Designing a minibinder against a Coriobacteriales flavin reductase

The target was a flavin reductase from Coriobacteriales, or possibly one domain of it. The site combined several helices with neighboring strands and loops, and the binder was an 88-residue helical miniprotein. All structures and binding effects were computational predictions, with no experimental measurements behind them.

Target sequence: MDPTVMFKHSYGLYIVSSKDEEGAAACLVNTVTQVTAEPIQVVVSVNKDNVTCGRIAASGHFAVTVLDESADMPFIGRFGFRSSADIDKFEGLSCATDEFGDVYTTDHCCGMCACAVRQTVDAGTHLVFLGEVVETRDLGDGAPMTYSYYHTTLKGKTPPKAASYVAE

Starting binder: SKIEKELKEAVERAKEIRQYLEDKDKKLADKAIAVLKKAAKFTPEELEKEVEKAKTLAGKAVMRGDIIAQLFFRDVWETLKEVYKEAQ

Folding the sequences together gives this model.
């Protein structure tokens, strides 16, 4: 089996965050997908080793923010898969709270969803949370970040445009 | 040369990303950076071996869901593939 085939999937980049009685946590994920429209529901898959997974499971809610193309490596790296010291990743950032009390940053993000967990699936290494979107905010006009865009920009190359692209 | 320029740029990207990797990956990252610094002088056989090592590390990062490690090792892998292709 060749796991690098997964690089051919299309992903956004997101921060998922949640707060329970022990505190807030956040992490970078590429696993957010809308699954229903009435009501609007999304899924997110979070590694059980990440503190954020436990926060969502305990609280029953989470916030998702969509990174925009202004996000750089220092910002993305702050929210990476670092579990050894889950200190305040929001320090020094512009932040808000949603109706559940979950903290999210407005920096380098173009939208947010506040989600109530409706079902949880144990996928072995990960929990998959099905969340009903109960609050949204438009955080700005920045273009939504994709994994493919960030990877291409990291190399300093212009990404190929959609099917209408014509190389001049 | 174009290959030397691409390798220098890859080293600089790798150094930036390295600081955000988990500690368990930092030693592997340092080895990968050293490979990038020497890759212009490798034989095609040496390059092919290093391409496969980088691909394996990128695949392991996929399997554990570590986005930062994916960005690092995928960039190394694809850079070495470019150098290998140019050496043919």
């Amino acid at each position: 089996m060749d796991p690098t085939v997964m690089f051919k999937h299309s992903y956004g980049l997101y921060i998922v965050s949640s707060k329970d009685e022990e505190g807030a946590a956040a992490c970078l994920v590429n696993t957010v997908t809308q699954v229903t429209a009435e009501p609007i529901q999304v899924v997110v898959s979070v590694n059980k080793d990440n503190v954020t997974c436990g926060r969502i499971a305990a609280s029953g809610h989470f916030a998702v923010t969509v990174l925009d193309e202004s996000a750089d490596m220092p910002f993305i790296g702050r929210f990476g898969f670092r579990s050894s010291a889950d200190i305040d990743k929001f320090e020094g950032l512009s932040c808000a709270t949603d109706e559940f009390g979950d903290v999210y940053t407005t920096d380098h993000c173009c939208g947010m969803c506040a989600c109530a967990v409706r079902q949880t699936v144990d996928a072995g290494t990960h929990l998959v949370f099905l969340g009903e979107v109960v609050e949204t905010r438009d955080l700005g006009d920045g273009a939504p970040m994709t994994y493919s865009y960030y990877h291409t920009t990291l190399k300093g190359k212009t990404p190929p445009k959609a099917a209408s692209y014509v190389a001049e | 040369s174009k290959i030397e320029k691409e390798l220098k740029e890859a080293v600089e990207r790798a150094k930036e990303i390295r600081q955000y990797l988990e500690d368990k990956d930092k030693k592997l990252a340092d080895k990968a950076i050293a490979v990038l610094k020497k890759a212009a002088k490798f034989t095609p056989e040496e390059l092919e071996k290093e391409v496969e090592k980088a691909k394996t590390l990128a695949g392991k990062a996929v399997m554990r869901g570590d986005i930062i490690a994916q960005l690092f090792f995928r960039d190394v892998w694809e850079t070495l593939k470019e150098v290998y292709k140019e050496a043919q």

Initially, binder helix 1 lay against target Met73 and Leu154, and helix 3 covered the target's N-terminal stretch from Asp2 to Phe7. Helix 4 ran across target Leu13, Phe7, Tyr147, Tyr150 and His151. Each design introduced binder mutations into the best sequence so far, the working design, and was compared with it.

1. The first design combined p.Lys55Asn and p.Met63Tyr in helix 3. Lys55 had formed a salt bridge with target Asp2 and rested on Thr4, while Met63 touched target Pro3. Predicted binding was reduced. Tyr63 kept Pro3 and reached target Met1, but the shorter, uncharged Asn55 only grazed its partners, making the lost salt bridge a plausible cause.

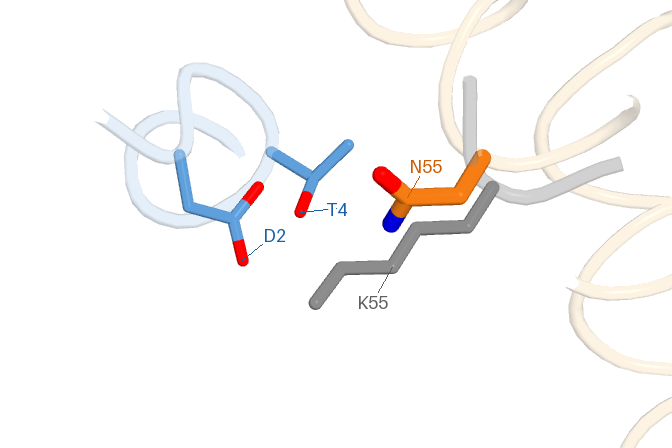
The p.Lys55Asn mutation beside target Asp2 and Thr4, with the old side chain gray, the new one orange and target residues blue. The close-ups each come from a single predicted structure, whose polar contacts are dashed; a bond that most other predictions lack is treated as absent in the text.

2. Next came p.Glu22Arg, at a loop residue touching target Phe81, and p.Ile67Tyr, at a helix 4 residue nestled against target Leu13, Leu28, Val29 and Asn30. The calculation disfavored the pair. Arg22 still met Phe81, but Tyr67 retained only Leu13, turning to target Ile76 and Tyr147. The binder shifted and helix 1 lost contacts, suggesting that the ring was too bulky.

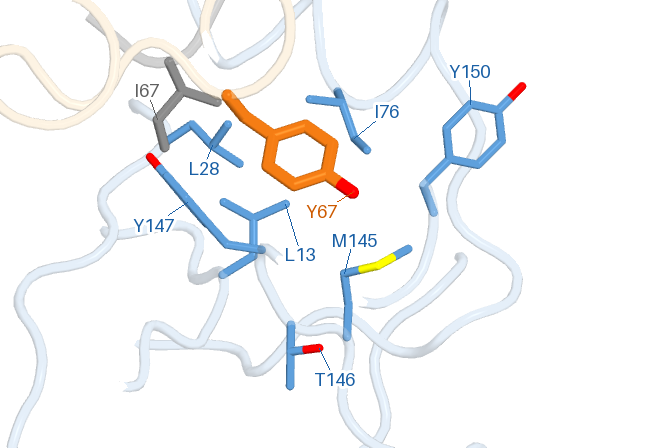
Position 67 with p.Ile67Tyr, among target residues including Leu13, Leu28, Ile76 and Tyr147.

3. The mutation p.Arg74His replaced a helix 4 arginine that lay against target Phe7 and His151 and hydrogen-bonded to the latter. Predicted binding was improved, and this became the working design. His74 kept both packing partners and hydrogen-bonded to target Tyr147, although binder Gln70 and Glu78 lost their hydrogen bonds. A compact polar ring probably suited these aromatic surroundings better than a long charged chain.

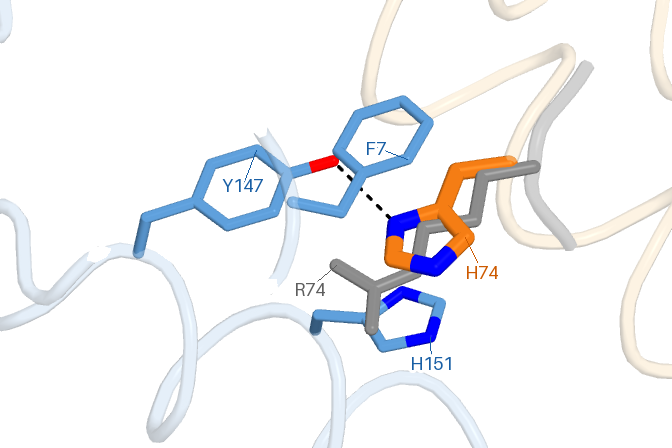
The p.Arg74His mutation with target Phe7, Tyr147 and His151.

4. Loop residue Leu21 had brushed target Arg82, and Ala58 in helix 3 sat against target Phe7. Together, p.Leu21Phe and p.Ala58Asp were predicted to be strongly deleterious. Phe21 only skimmed target Phe81, while Asp58 remained against Phe7. Pressing a carboxylate onto a nonpolar ring was probably costly, though neither mutation was tested alone.

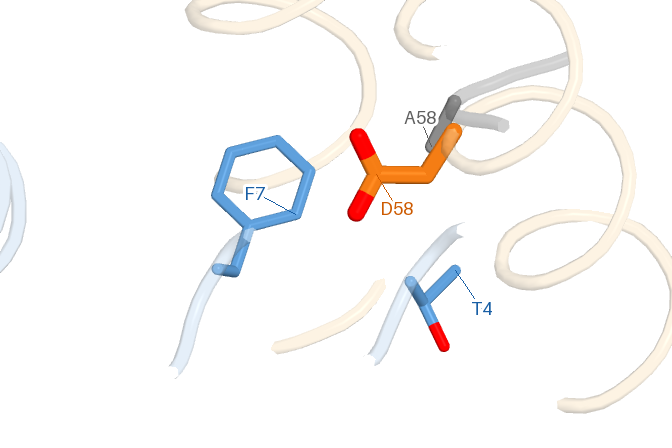
The p.Ala58Asp mutation near target Thr4 and Phe7.

5. In helix 4, p.Gln70Met altered a residue touching target Phe7 and Tyr147, and p.Leu71Phe one touching target Tyr147, Tyr150 and Leu154. The calculation favored the pair, and both were carried forward. Met70 kept its partners and made a backbone hydrogen bond with Tyr147. Phe71 exchanged Leu154 for target Leu13 and His151. Together they seemed to fill this largely hydrophobic surface more completely.

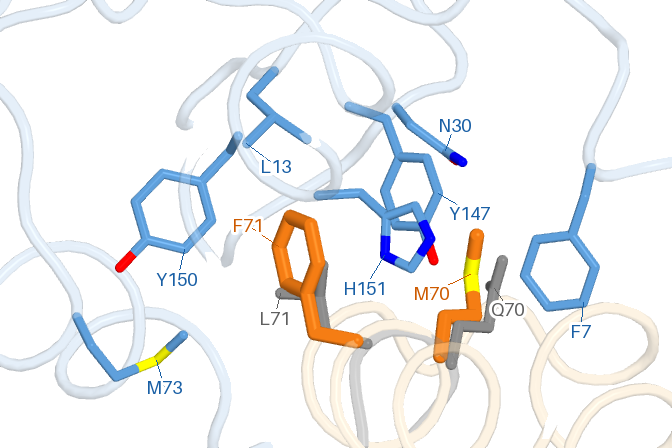
The p.Gln70Met and p.Leu71Phe mutations, with target residues including Phe7, Leu13, Tyr147, Tyr150 and His151.

6. At the end of helix 3, p.Arg64Thr shortened a side chain that only just reached target Asn47 and His126. Predicted binding was essentially unchanged, and Arg64 was retained. Thr64 still grazed Asn47, consistent with a peripheral position that contributed little.

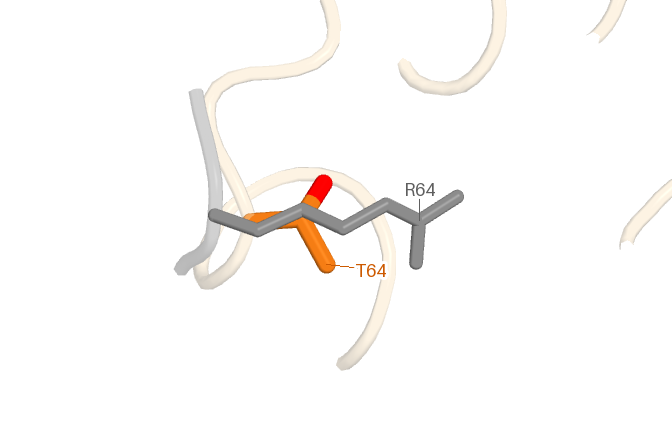
A close-up of p.Arg64Thr, with no target residue near enough to be drawn.

7. This design paired p.Ala58Lys with p.Met70Phe. Both original residues had rested on target Phe7, and Met70 also engaged target Tyr147. The calculation strongly disfavored the combination. No reliable binding arrangement emerged, so new contacts could not be assigned. Crowding around Phe7 by either larger side chain was one possible explanation.

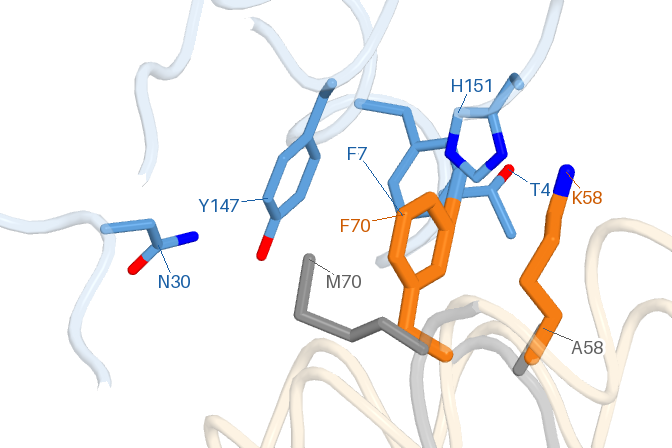
The p.Ala58Lys and p.Met70Phe mutations, with target residues including Thr4, Phe7 and Tyr147.

8. Ile17 in helix 1 had touched target Met73 and Leu154, while His74 lay against target Phe7 and His151 and hydrogen-bonded to Tyr147. With p.Ile17Phe and p.His74Met, predicted binding was sharply reduced. Phe17 lost Leu154. Met74 contacted the same aromatic residues without the hydrogen bond, and binder Met70 lost its backbone bond too. Nonpolar packing alone may have been insufficient around Tyr147.

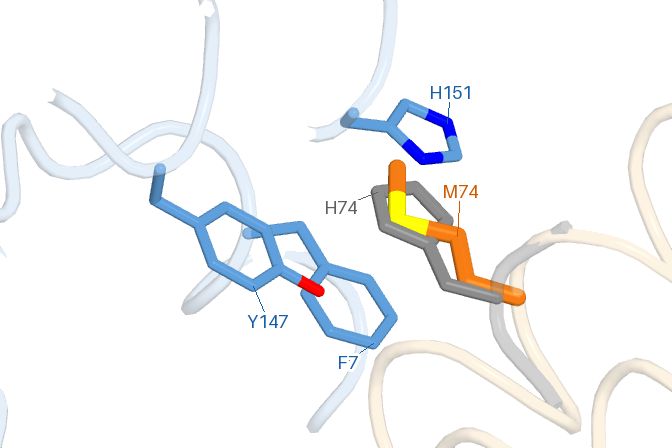
The p.His74Met mutation among target Phe7, Tyr147 and His151.

9. The mutations p.Val62Ala and p.Met63Gln changed helix 3 neighbors, the first touching target Met6 and Phe7, the second target Pro3. They were predicted to be neutral and were not kept. Ala62 held only Phe7, and Gln63 scarcely reached Pro3. The lost packing was apparently dispensable, or was offset by binder Trp77 regaining contact with Phe7.

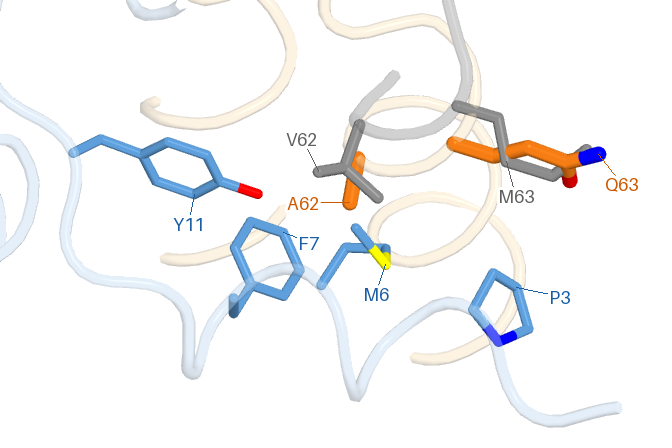
The p.Val62Ala and p.Met63Gln mutations beside target Pro3, Met6, Phe7 and Tyr11.

10. Here p.Lys55Val replaced the salt-bridge partner of target Asp2, and p.Met63Phe the residue lying on target Pro3. The pair was predicted to be deleterious. Val55 now touched Pro3, and Phe63 moved to target Met1. As in design 1, the missing charge pair was a likely cause, but an aromatic residue at 63 again confounded the comparison.

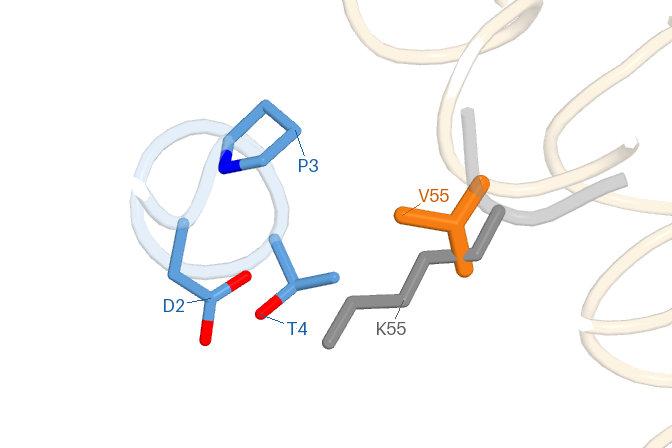
The p.Lys55Val mutation near target Asp2, Pro3 and Thr4.

11. The mutations p.Val62Thr and p.Phe71His put polar groups where valine had met target Met6 and Phe7, and phenylalanine had met target Leu13, Tyr147, Tyr150 and His151. Predicted binding was greatly reduced. Thr62 lost Phe7, and His71 gave up Leu13 and Tyr147 while gaining target Leu154 and a hydrogen bond to His151. That bond probably could not repay the lost hydrophobic packing.

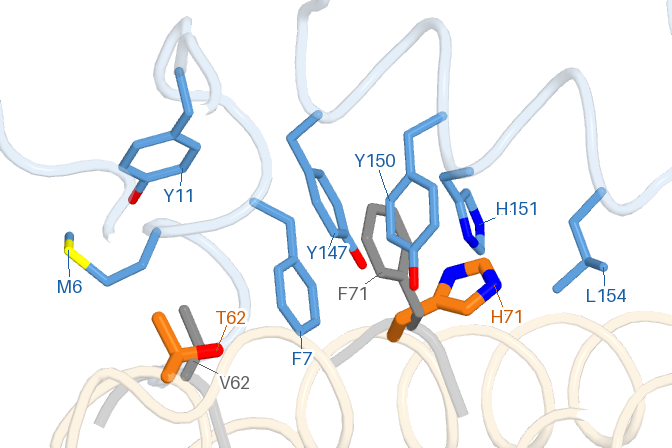
The p.Val62Thr and p.Phe71His mutations, with target residues including Met6, Phe7, Tyr147, Tyr150 and His151.

12. Ala58 lay against target Phe7, and Glu78 in helix 4 hydrogen-bonded to target His151. The combination of p.Ala58Val and p.Glu78Lys was strongly disfavored by the calculation. Val58 added contact with target Thr4, while Lys78 touched His151 without bonding. Crowding at 58, the lost bond and a positive charge near target Lys155 could each have contributed.

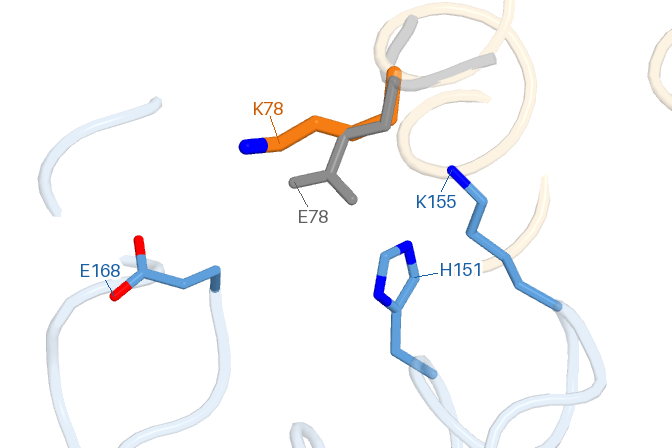
The p.Glu78Lys mutation with target His151, Lys155 and Glu168.

13. The mutation p.Gly65Gln added a side chain at a loop position with no consistent target contact, and p.Glu78Asp shortened the acid bonded to target His151. The pair was predicted to be beneficial, and both entered the working design. Gln65 hydrogen-bonded to target His126, Asp78 preserved the His151 bond, and binder His74 also bonded to His151. The richer polar network probably helped, though neither mutation could be credited separately.

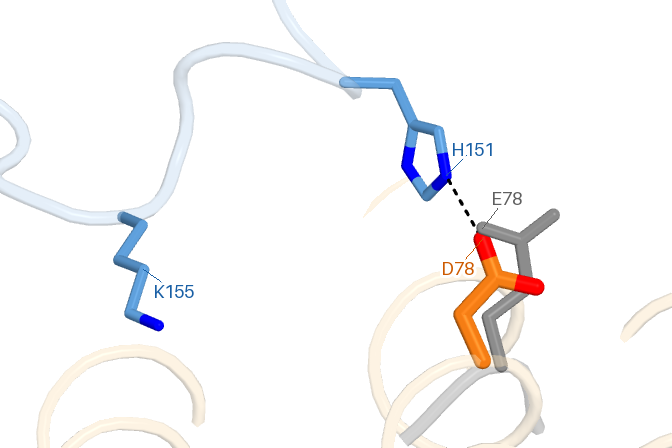
The p.Glu78Asp mutation beside target His151 and Lys155.

14. In helix 4, p.Phe71Leu and p.Trp77Leu replaced aromatic residues. Phe71 had spanned target Leu13, Met73, Tyr147, Tyr150 and His151, and Trp77 covered target Thr4 and Phe7. Predicted binding was reduced. Leu71 no longer reached Leu13, and Leu77 made no lasting contact, suggesting that the smaller side chains left hydrophobic surface uncovered.

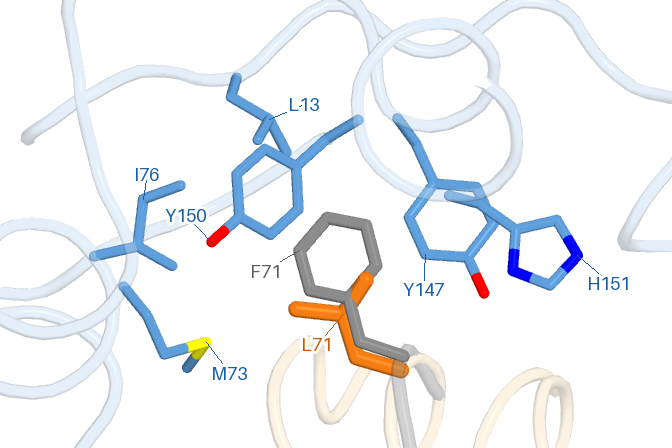
The p.Phe71Leu mutation among target residues including Leu13, Met73, Tyr147, Tyr150 and His151.

15. Next, p.Met70Gln restored the original residue against target Phe7 and Tyr147, while p.His74Lys replaced the ring hydrogen-bonded to target Tyr147 and His151. These were predicted to be highly deleterious. Gln70 bonded to Tyr147, but Lys74 packed without hydrogen bonding, and binder Asp78 lost its bond to His151. Like the earlier arginine, a flexible cation seemed less suitable than histidine, although the reversion may have shared the cost.

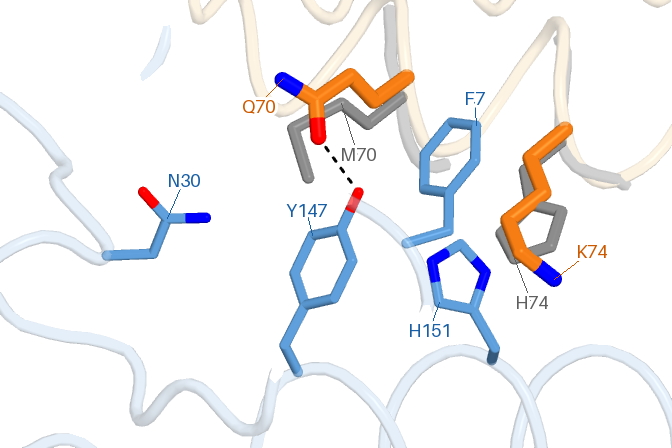
The p.Met70Gln and p.His74Lys mutations with target Phe7, Asn30, Tyr147 and His151.

16. The mutations p.Lys55Ala and p.Asp78Pro replaced the polar partners of target Asp2 and His151, respectively. The calculation disfavored this design. Ala55 merely brushed target Thr4, and Pro78 target Lys155. Losing the salt bridge and the hydrogen bond offered a likely explanation, and proline may also have strained helix 4.

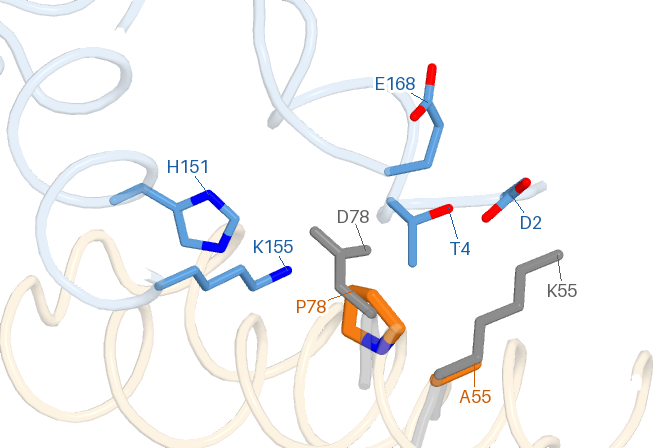
The p.Lys55Ala and p.Asp78Pro mutations, with target residues including Asp2, Thr4, His151 and Lys155.

17. The mutation p.Leu21Ile altered a loop residue that by then had no stable target contact. It was predicted to be neutral, and Leu21 stayed. Ile21 only skimmed target Phe81, in keeping with a conservative exchange at the rim of the interface.

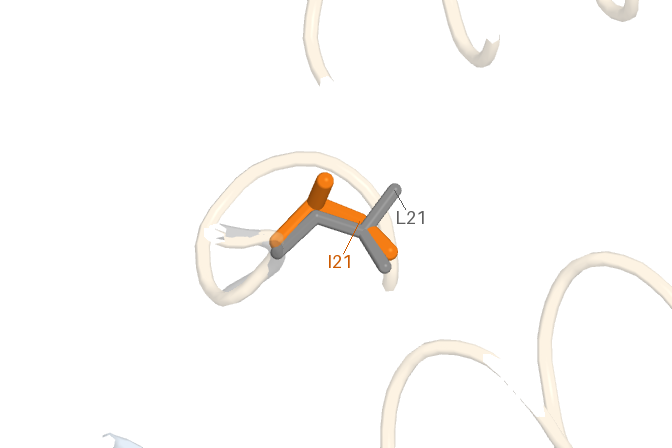
A close-up of p.Leu21Ile, with no target residue within drawing range.

The best overall was design 13, carrying p.Gly65Gln, p.Gln70Met, p.Leu71Phe, p.Arg74His and p.Glu78Asp. Its predicted binding was greatly improved over the start, and its interface was modelled with confidence.

Final binder: SKIEKELKEAVERAKEIRQYLEDKDKKLADKAIAVLKKAAKFTPEELEKEVEKAKTLAGKAVMRQDIIAMFFFHDVWDTLKEVYKEAQ

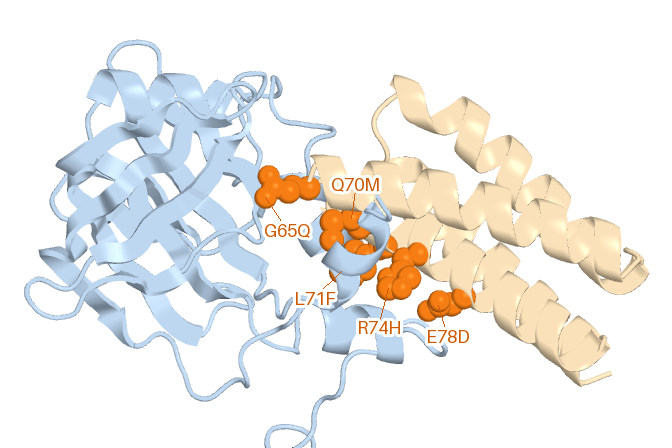
The whole final complex, with the target pale blue, the binder pale orange and side chains that differ from the start shown as orange spheres.

The predictions favored an interface carried by binder helix 4, with well-fitted nonpolar side chains: Ile67 against target Leu13 and Leu28, Met70 and Trp77 on target Phe7, and Phe71 between target Leu13, Tyr147 and Tyr150. Around these they favored specific polar partners: His74 for target Tyr147 and His151, a short acid at 78 for His151, Gln65 for target His126, and Lys55 for target Asp2. Binder helix 1 added packing around target Met73, while positions 21 and 64 tolerated the substitutions tested alone.

The calculations argued against anything larger than alanine at binder position 58, aromatic bulk at 63, 67 or 70, a smaller or polar residue at 71, replacing His74, and removing the charges at 55 and 78. Most of these preferences came from paired mutations, so the contribution of each position remained an inference.